The starting design is a nanobody (VHH) of 119 residues, modelled against small ribosomal subunit protein uS8 from Brucella canis.

Target sequence: MSVSDPLGDMLTRIRNAVGRKKTKVSTPASKLRARVLDVLQAEGYIRGYTQSEFENGKAEIEIELKYYEGVPVIREITRVSKPGRRVYVSVKSIPQVANGLGISILSTPKGVMADHEAREQNVGGELLCRIF

Starting design: EVQLVESGGGVVQPGGSLRLSCAASGSISSILYMYWYRQAAGIERELIATITESGLTFYVDSVKGRFTISRDNSENTMYLQMNSLRAEDTGLYYCAADILRGRILDLYWGQGTLVTVSS

Predicted starting complex, target first:
């Protein structure tokens, strides 16, 4: 059974796992999921992730969640652009999440990146999600 | 067009209370985060409170414990309850919001409402 929004599914799994104070969460592997996780790791929201491939050719990602003094580092994570309802921003319209207390992640012609990097590289794109 | 309108500002004595409102109107698909900023004379506008679409709140230290942000998503309205007001709270108070119009997300600003705390 296929998932209509694979990125949204991963973000929901993260949100639920954080709510349950789990240390790890699994999701099916994909290039987009991995690119988003690279940004989350680089920005300090997760400890990291590992990808495993099984004999049936399917790959899974295990995400290591991050907490500070018992409080999840990811306070809120929101899917913005969805299949069937895509959301785009120009570089001039990229919002700051809570005046820099969080990030947005964009898919741009120059790659998947955080809002501050997209501004630095002067590119807009699809607004994938927001983290606070 | 989207419009944010603040109200509830006025003159109040130190220790007093005020409740600010910010109503969003126009062609709105959804509102993500909403914000209160304030600007004292000669100072850059500063973020003082944030509320997410799920109701998670954040405050700067100078207002924590005295101010409470809330929102009513059914009315596209945000509130700031300001208690134990001090002279340093005097300034223009702006609401701001991340508003989705169709497929475009942008930051919108109100025009500001003046709060004066005078002894």
């Amino acid at each position: 059974m296929s998932v209509s929004d694979p990125l949204g599914d991963m973000l929901t799994r993260i949100r639920n796992a954080v709510g349950r104070k789990k240390t790890k969460v699994s999701t099916p592997a994909s290039k987009l999921r991995a690119r988003v996780l690279d940004v989350l790791q680089a920005e300090g929201y997760i400890r990291g992730y590992t990808q495993s491939e099984f004999e049936n050719g399917k790959a899974e990602i295990e995400i290591e969640l991050k907490y500070y003094e018992g409080v999840p580092v990811i306070r809120e994570i929101t899917r913005v652009s969805k299949p069937g309802r895509r959301v785009y921003v120009s570089v001039k319209s990229i919002p700051q999440v809570a005046n820099g207390l969080g990030i947005s992640i964009l898919s741009t012609p120059k790659g998947v990146m955080a809002d501050h990097e997209a501004r630095e590289q002067n590119v807009g794109g699809e607004l994938l999600c927001r983290i606070f | 067009e989207v419009q944010l309108v603040e109200s509830g500002g006025g003159v109040v004595q130190p220790g007093g209370s005020l409740r600010l409102s910010c109503a969003a109107s126009g062609s709105i698909s959804s509102i993500l985060y909403m914000y209160w900023y304030r600007q004292a004379a000669g100072i850059e506008r500063e973020l003082i409170a944030t509320i997410t679409e799920s109701g998670l709140t954040f405050y700067v230290d100078s207002v924590k414990g005295r101010f409470t942000i809330s929102r009513d998503n059914s009315e596209n309205t945000m509130y700031l309850q300001m208690n134990s007001l001090r002279a340093e709270d005097t300034g223009l108070y702006y609401c701001a919001a991340d508003i989705l119009r169709g497929r475009i997300l942008d930051l919108y600003w109100g025009q500001g409402t003046l709060v004066t705390v005078s002894s």

Residues are numbered sequentially along each chain, not by an antibody scheme. All structures and effects on binding are computed by a model, not measured.

The nanobody sits across several target strands and their adjoining loops. Its CDR1 gathers around target Arg130: Leu32 and Tyr33 lie against the arginine, and Tyr35 hydrogen-bonds to it. In CDR2, Thr52 and Ser54 hydrogen-bond to target Glu76, and Phe58 rests on target Phe132. In CDR3, Asp98 forms a salt bridge with target Arg130, the Arg103 backbone pairs with that of target Tyr88, and Leu100 and Leu105 cover nonpolar side chains. This design is the first baseline, and each trial modifies the baseline current at the time.

## Trial 1: positions 58, 98 and 106

F58L/D98I/D106T leaves predicted binding essentially unchanged. In CDR2, Leu58 keeps the contact with target Phe132 and also reaches target Leu101. In CDR3, Ile98 stays against target Pro95 but cannot form the salt bridge to target Arg130, and Thr106 loses the hydrogen bond to target Ser93. Binder Glu53 now pairs with Arg130, which may compensate for the missing aspartate at 98. The substitutions are not kept.

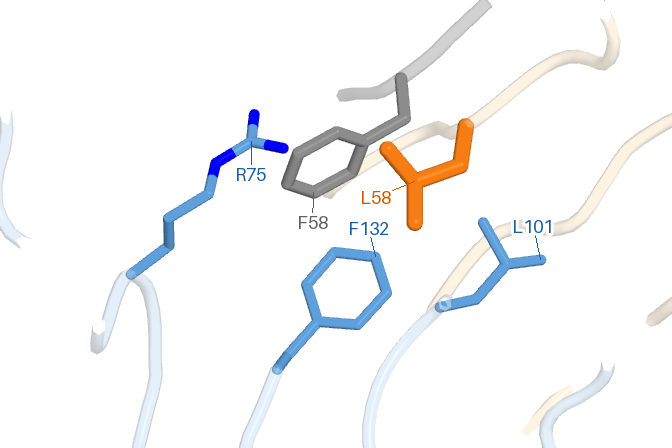
F58L, with the old side chain in gray, the new one in orange, and target Arg75, Leu101 and Phe132 in blue. These views use one predicted model apiece and draw its polar contacts as dashes; some don't hold up in repeat predictions, and the text doesn't count them.

## Trial 2: positions 54 and 106

S54K/D106Y ranks lower than the baseline and is dropped. It replaces two small hydrogen-bonding residues: CDR2 Ser54, the partner of target Glu76, and CDR3 Asp106, the partner of target Ser93. A lysine near a glutamate looks attractive, but either larger side chain may fit poorly. The variant cannot be placed reliably on the target, so the cause stays open.

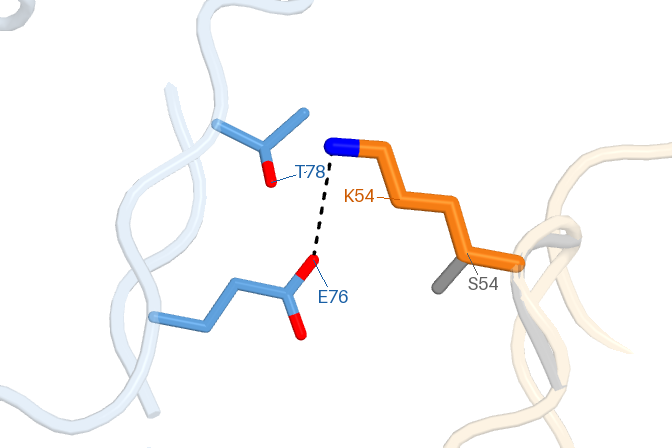
S54K near target Glu76 and Thr78, with the old binder laid onto the new pose.

## Trial 3: position 33

With Y33W in CDR1, predicted affinity is about the same. Tryptophan retains the tyrosine's contacts with target Val97, Arg130 and Phe132 and adds Ile131, while the backbone of binder Gly102 gains a hydrogen bond to target Arg85. The site appears to have room for a larger ring without rewarding it. The baseline keeps Tyr33.

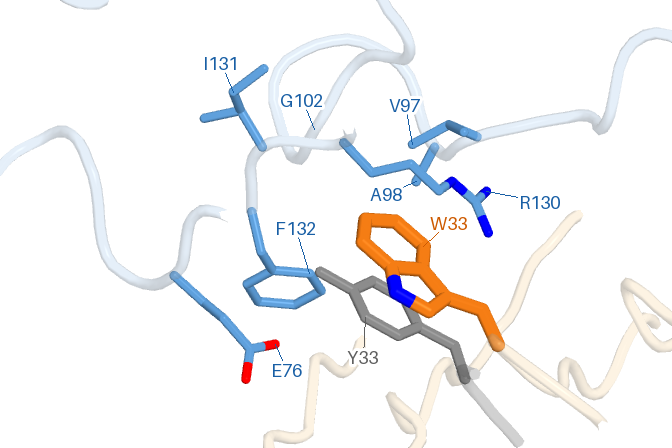
Y33W among target residues including Val97, Arg130, Ile131 and Phe132.

## Trial 4: positions 32, 58 and 103

L32P/F58I/R103N, one substitution in each CDR, reduces predicted binding. In the baseline, Leu32 touches target Arg130, Phe58 touches target Phe132, and Arg103 lies along target Arg86 while pairing with the Tyr88 backbone. No dependable arrangement emerges for the variant. Proline could distort CDR1 by restricting its backbone, but the loss cannot be assigned to one substitution. None is carried forward.

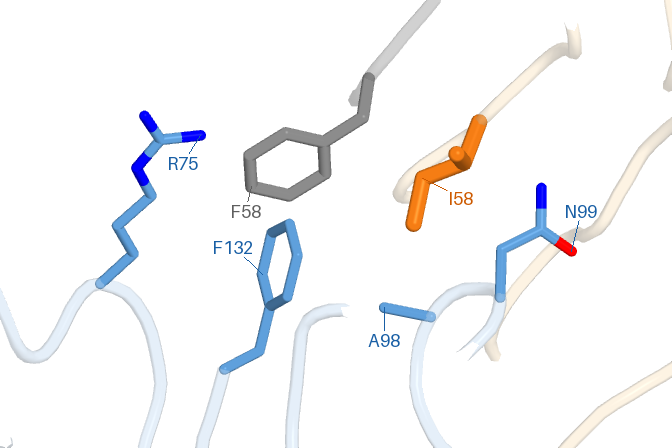
F58I with target Arg75, Ala98, Asn99 and Phe132.

## Trial 5: positions 29, 33 and 56

S29E/Y33K/L56W ranks far lower. In the baseline, CDR1 Ser29 only grazes target Arg85 and CDR2 Leu56 leans on target Arg75, whereas Tyr33 sits among target Val97, Arg130 and Phe132. Lysine at 33 removes an aromatic surface and would bring a positive charge close to Arg130. That is a plausible cause, though the new contacts are too uncertain to read and the other substitutions may contribute. The baseline stands.

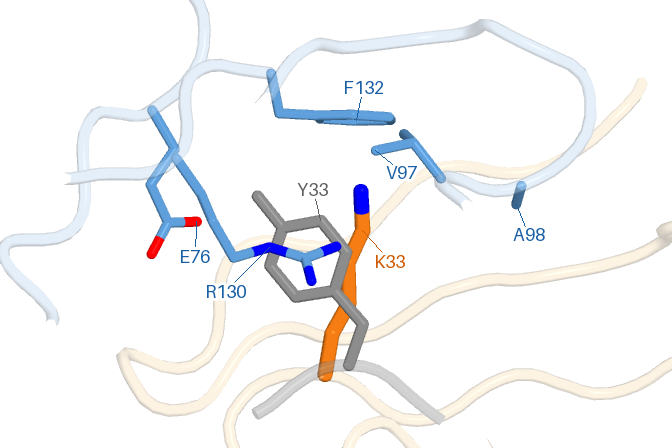
Y33K with target Glu76, Val97, Ala98, Arg130 and Phe132.

## Trial 6: positions 58, 103 and 106

F58V/R103Y/D106T ranks level with the baseline. Val58 still reaches target Phe132. Tyr103 preserves the backbone hydrogen bond to target Tyr88 and rests against that residue instead of target Arg86, while Thr106 only brushes target Ser93. Binder Tyr33 and Thr52 lose touch with Phe132, but Leu32 and Tyr35 gain nonpolar contacts elsewhere. Gains and losses may cancel, and the set is not adopted.

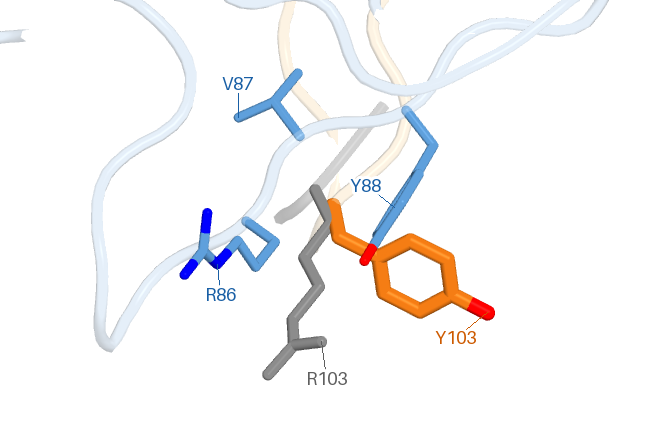
R103Y alongside target Arg86, Val87 and Tyr88.

## Trial 7: position 52

Predicted affinity is much lower with T52R in CDR2. The threonine hydrogen-bonds to target Glu76 and fits against both Glu76 and Phe132. Arginine could in principle pair with the glutamate, yet the model finds no convincing placement for this binder. The likely inference is that the site is too tight for so long a side chain, whatever its charge. Thr52 stays.

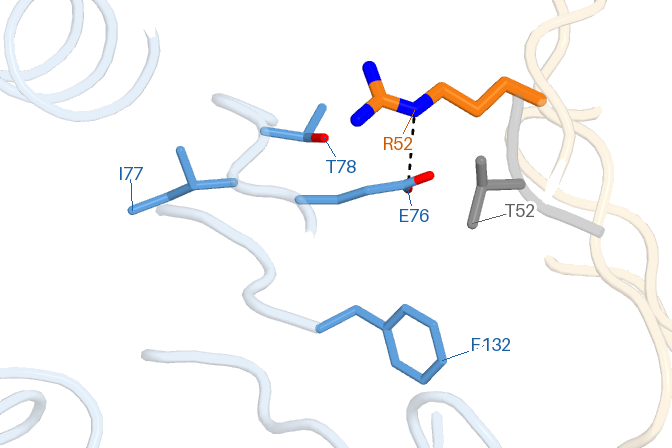
T52R with target Glu76, Ile77, Thr78 and Phe132.

## Trial 8: positions 33, 103 and 106

Y33F/R103Q/D106N improves predicted binding. The nanobody shifts on the target, and Phe33, lacking the tyrosine hydroxyl, keeps target Arg130 but trades Val97 and Phe132 for Thr78 and Val80. Gln103 holds the backbone bond to target Tyr88 and lies against that residue, while Asn106 has little contact with target Ser93.

Binder Thr52 and Ser54 give up their hydrogen bonds to target Glu76. In exchange, binder Leu32 meets target Val87, and target Arg85 gains a hydrogen bond with Ser30 and a salt bridge with Glu53. Since Glu53 starts out near the like charge of Glu76, the shift may give it a better environment. No single substitution can take the credit, and all three enter the new baseline.

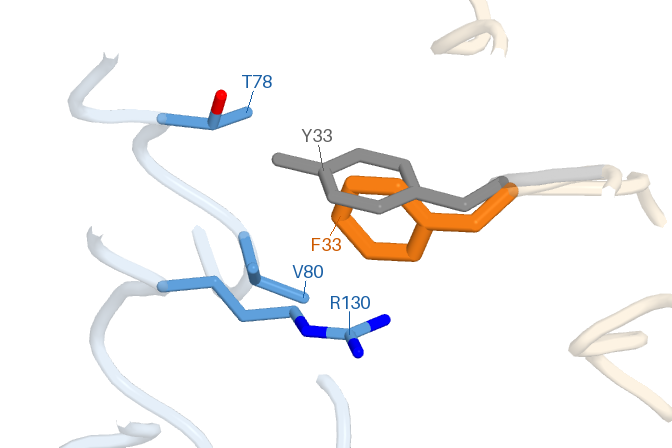
Y33F with target Thr78, Val80 and Arg130, the old binder laid onto the new pose.

## Trial 9: position 58

F58I on its own ranks higher and joins the baseline. Isoleucine contacts target Phe132 just as phenylalanine does, so the contacts do not explain the gain, though the smaller branched side chain may fit this pose more comfortably. The same substitution belongs to the lower-ranking set in trial 4, a reminder that a group's result need not hold for each member or on another baseline.

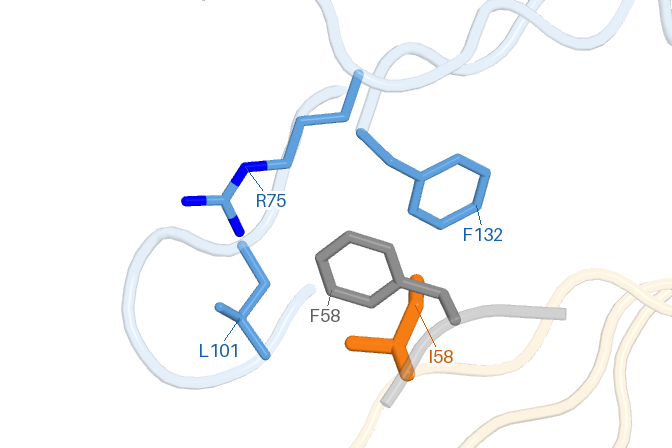
F58I beside target Arg75, Leu101 and Phe132.

## Trial 10: position 57

T57A in CDR2 lowers predicted affinity. Neither residue makes a lasting contact with the target, so the effect is presumably indirect, perhaps through threonine supporting the local backbone shape. Binder Tyr35 loses its hydrogen bond to target Arg130, and Asn106 its marginal one to target Ser93. New contacts from Phe33 to target Pro95 and Ile58 to target Leu101 apparently do not make up for this. Thr57 is retained.

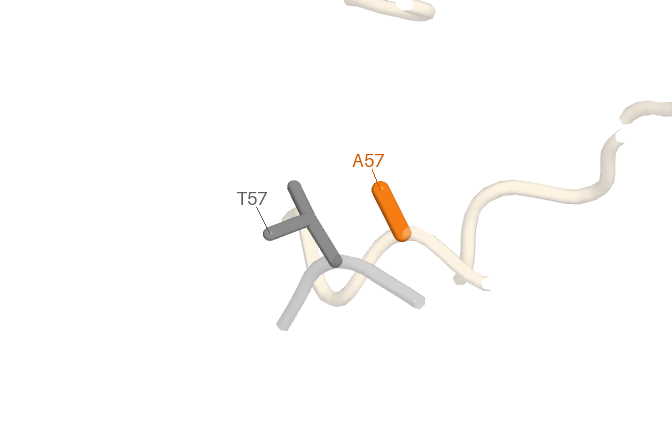
T57A, with no target residue close enough to be drawn.

## Trial 11: position 32

L32V in CDR1 probably reduces predicted binding. Leucine reaches target Val87, whereas the shorter valine only skims target Val80 and Arg85. Binder Tyr35 and Tyr37 gain hydrogen bonds to target Gln96, but the lost nonpolar reach may matter more. The baseline keeps Leu32.

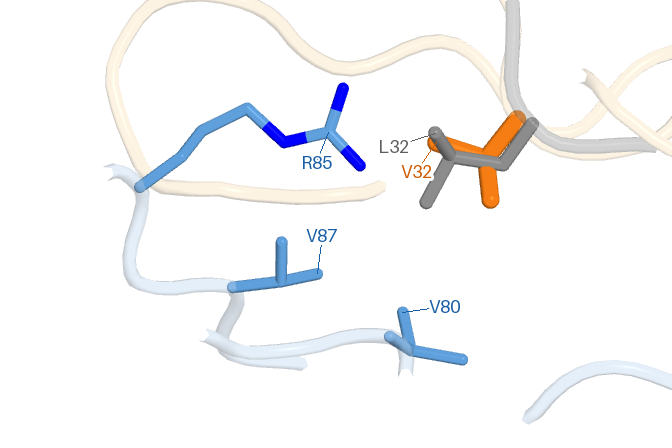
L32V with target Val80, Arg85 and Val87.

## Trial 12: positions 30 and 56

Predicted affinity is higher with S30A/L56K. In CDR1, Ala30 gives up the serine's hydrogen bond to target Arg85. In CDR2, Lys56 lies against target Glu76 as the leucine does, and elsewhere binder Phe33 gains contact with target Phe132. A positive charge near Glu76 may help, although no salt bridge appears and the two substitutions are not tested separately. Both pass into the baseline.

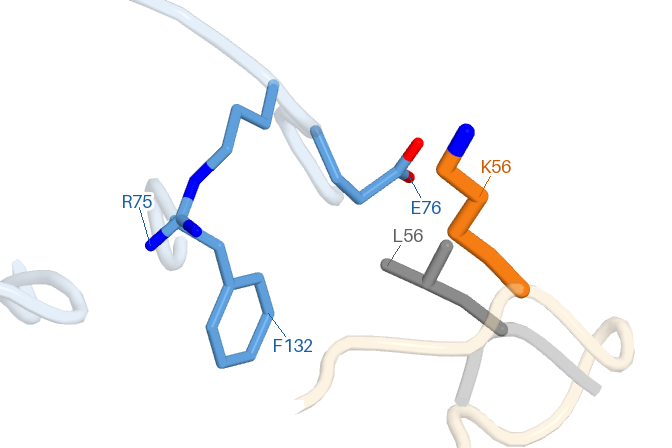
L56K near target Arg75, Glu76 and Phe132.

## Trial 13: position 98

D98F in CDR3 makes no clear difference to predicted binding. The salt bridge to target Arg130 disappears, and the ring spreads over target Ser93, Ile94 and Pro95. The nanobody shifts, making new contacts but separating Leu32 from target Val87 and Phe33 from target Val80 and Phe132. As in trial 1, the salt bridge seems replaceable when other contacts form. Asp98 remains.

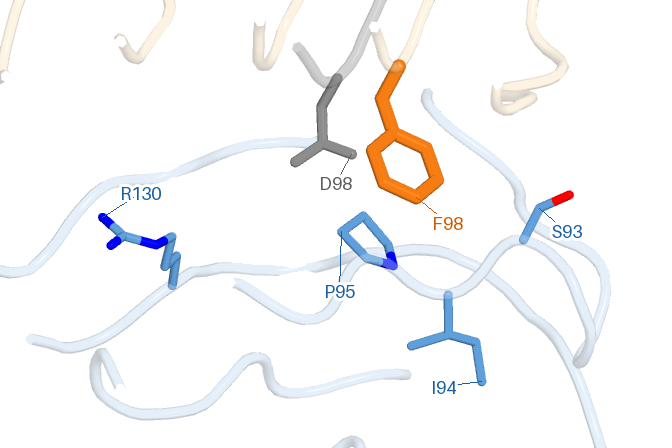
D98F with target Ser93, Ile94, Pro95 and Arg130.

## Trial 14: positions 32 and 103

L32E/Q103N ranks far below the baseline and is discarded. Glu32 loses the leucine's contact with target Val87. Asn103 keeps the backbone bond to target Tyr88, but its shorter side chain no longer rests on that residue. Target Arg85 also loses its salt bridge with binder Glu53 and its contact with Leu100. A charge at 32 probably suits the nearby target valines poorly, though either substitution could drive the loss.

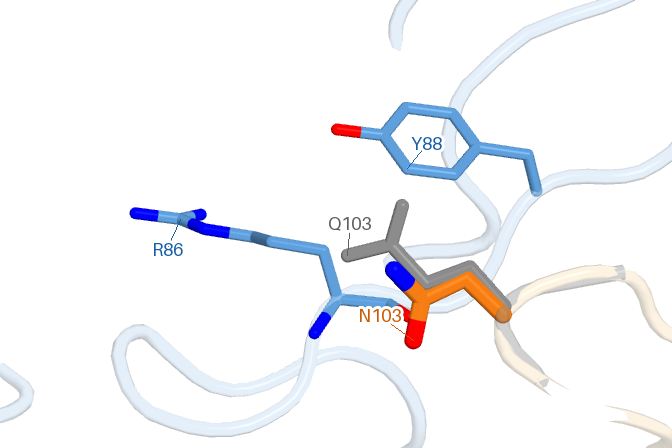
Q103N beside target Arg86 and Tyr88.

## Trial 15: positions 103, 105 and 106

Q103M/L105Y/N106Q, all in CDR3, sharply reduces predicted binding. In the baseline, Gln103 and Leu105 both pair with the backbone of target Tyr88. Leu105 also nestles against target Val87 and Val89 and bonds through its backbone to Ser93, which Asn106 hardly reaches. A bulky tyrosine at 105 might disrupt this pairing, but the variant's pose is too uncertain to confirm that or to separate the substitutions. The baseline is unchanged.

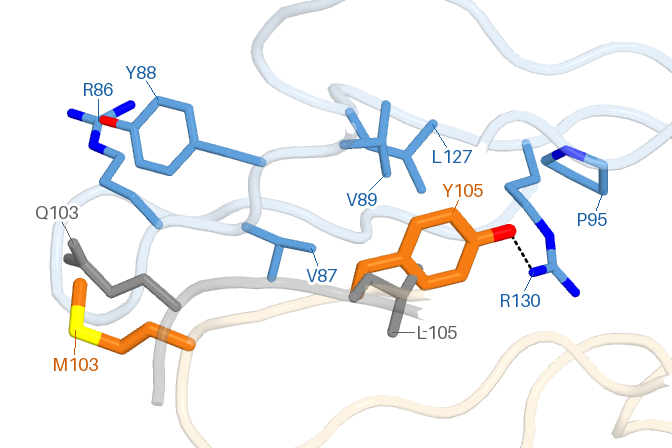
L105Y and Q103M with target residues including Val87, Tyr88, Val89 and Pro95.

## The resulting design

The best design is the baseline from trial 12, carrying S30A/Y33F/L56K/F58I/R103Q/D106N. It ranks far higher than the start, and its interface is predicted with moderate confidence.

Final design: EVQLVESGGGVVQPGGSLRLSCAASGSISAILFMYWYRQAAGIERELIATITESGKTIYVDSVKGRFTISRDNSENTMYLQMNSLRAEDTGLYYCAADILRGQILNLYWGQGTLVTVSS

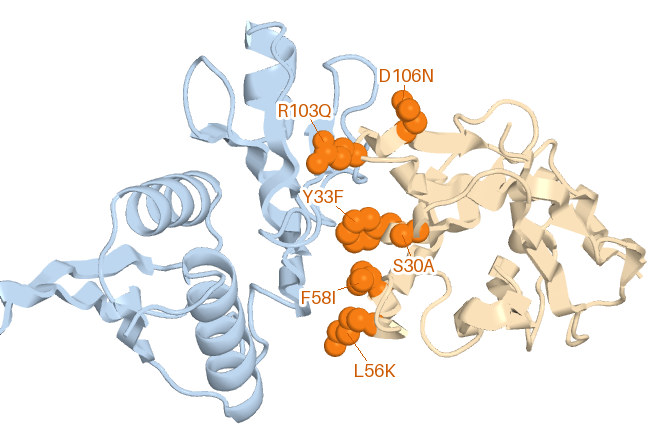
The whole final complex, with the target in pale blue, the binder in pale orange, and side chains that differ from the start as orange spheres.

## What the target wants from a binder

The predictions favor nonpolar side chains of matched size over target Val80, Val87, Val89 and Phe132. On the binder, that means leucine at 32, an aromatic ring at 33 (phenylalanine in the best design) and isoleucine at 58, with Leu100 and Leu105 retained. CDR3 pairs with target Tyr88 through the backbones of 103 and 105, and a side chain at 103 long enough to lie on that tyrosine, such as glutamine, appears suitable.

Around this core, the favored design places binder Glu53 at target Arg85, Tyr35 and Asp98 at target Arg130, and Lys56 beside target Glu76. The Asp98 salt bridge and the side-chain hydrogen bonds from 30 and 106 appear dispensable, while threonine is worth keeping at both 52 and 57.

Single substitutions argue against arginine at 52, alanine at 57 and probably valine at 32. With less certainty, because they appear only in combinations, the predictions also disfavor proline or glutamate at 32, lysine at 33 or 54, asparagine at 103 and tyrosine at 105 or 106.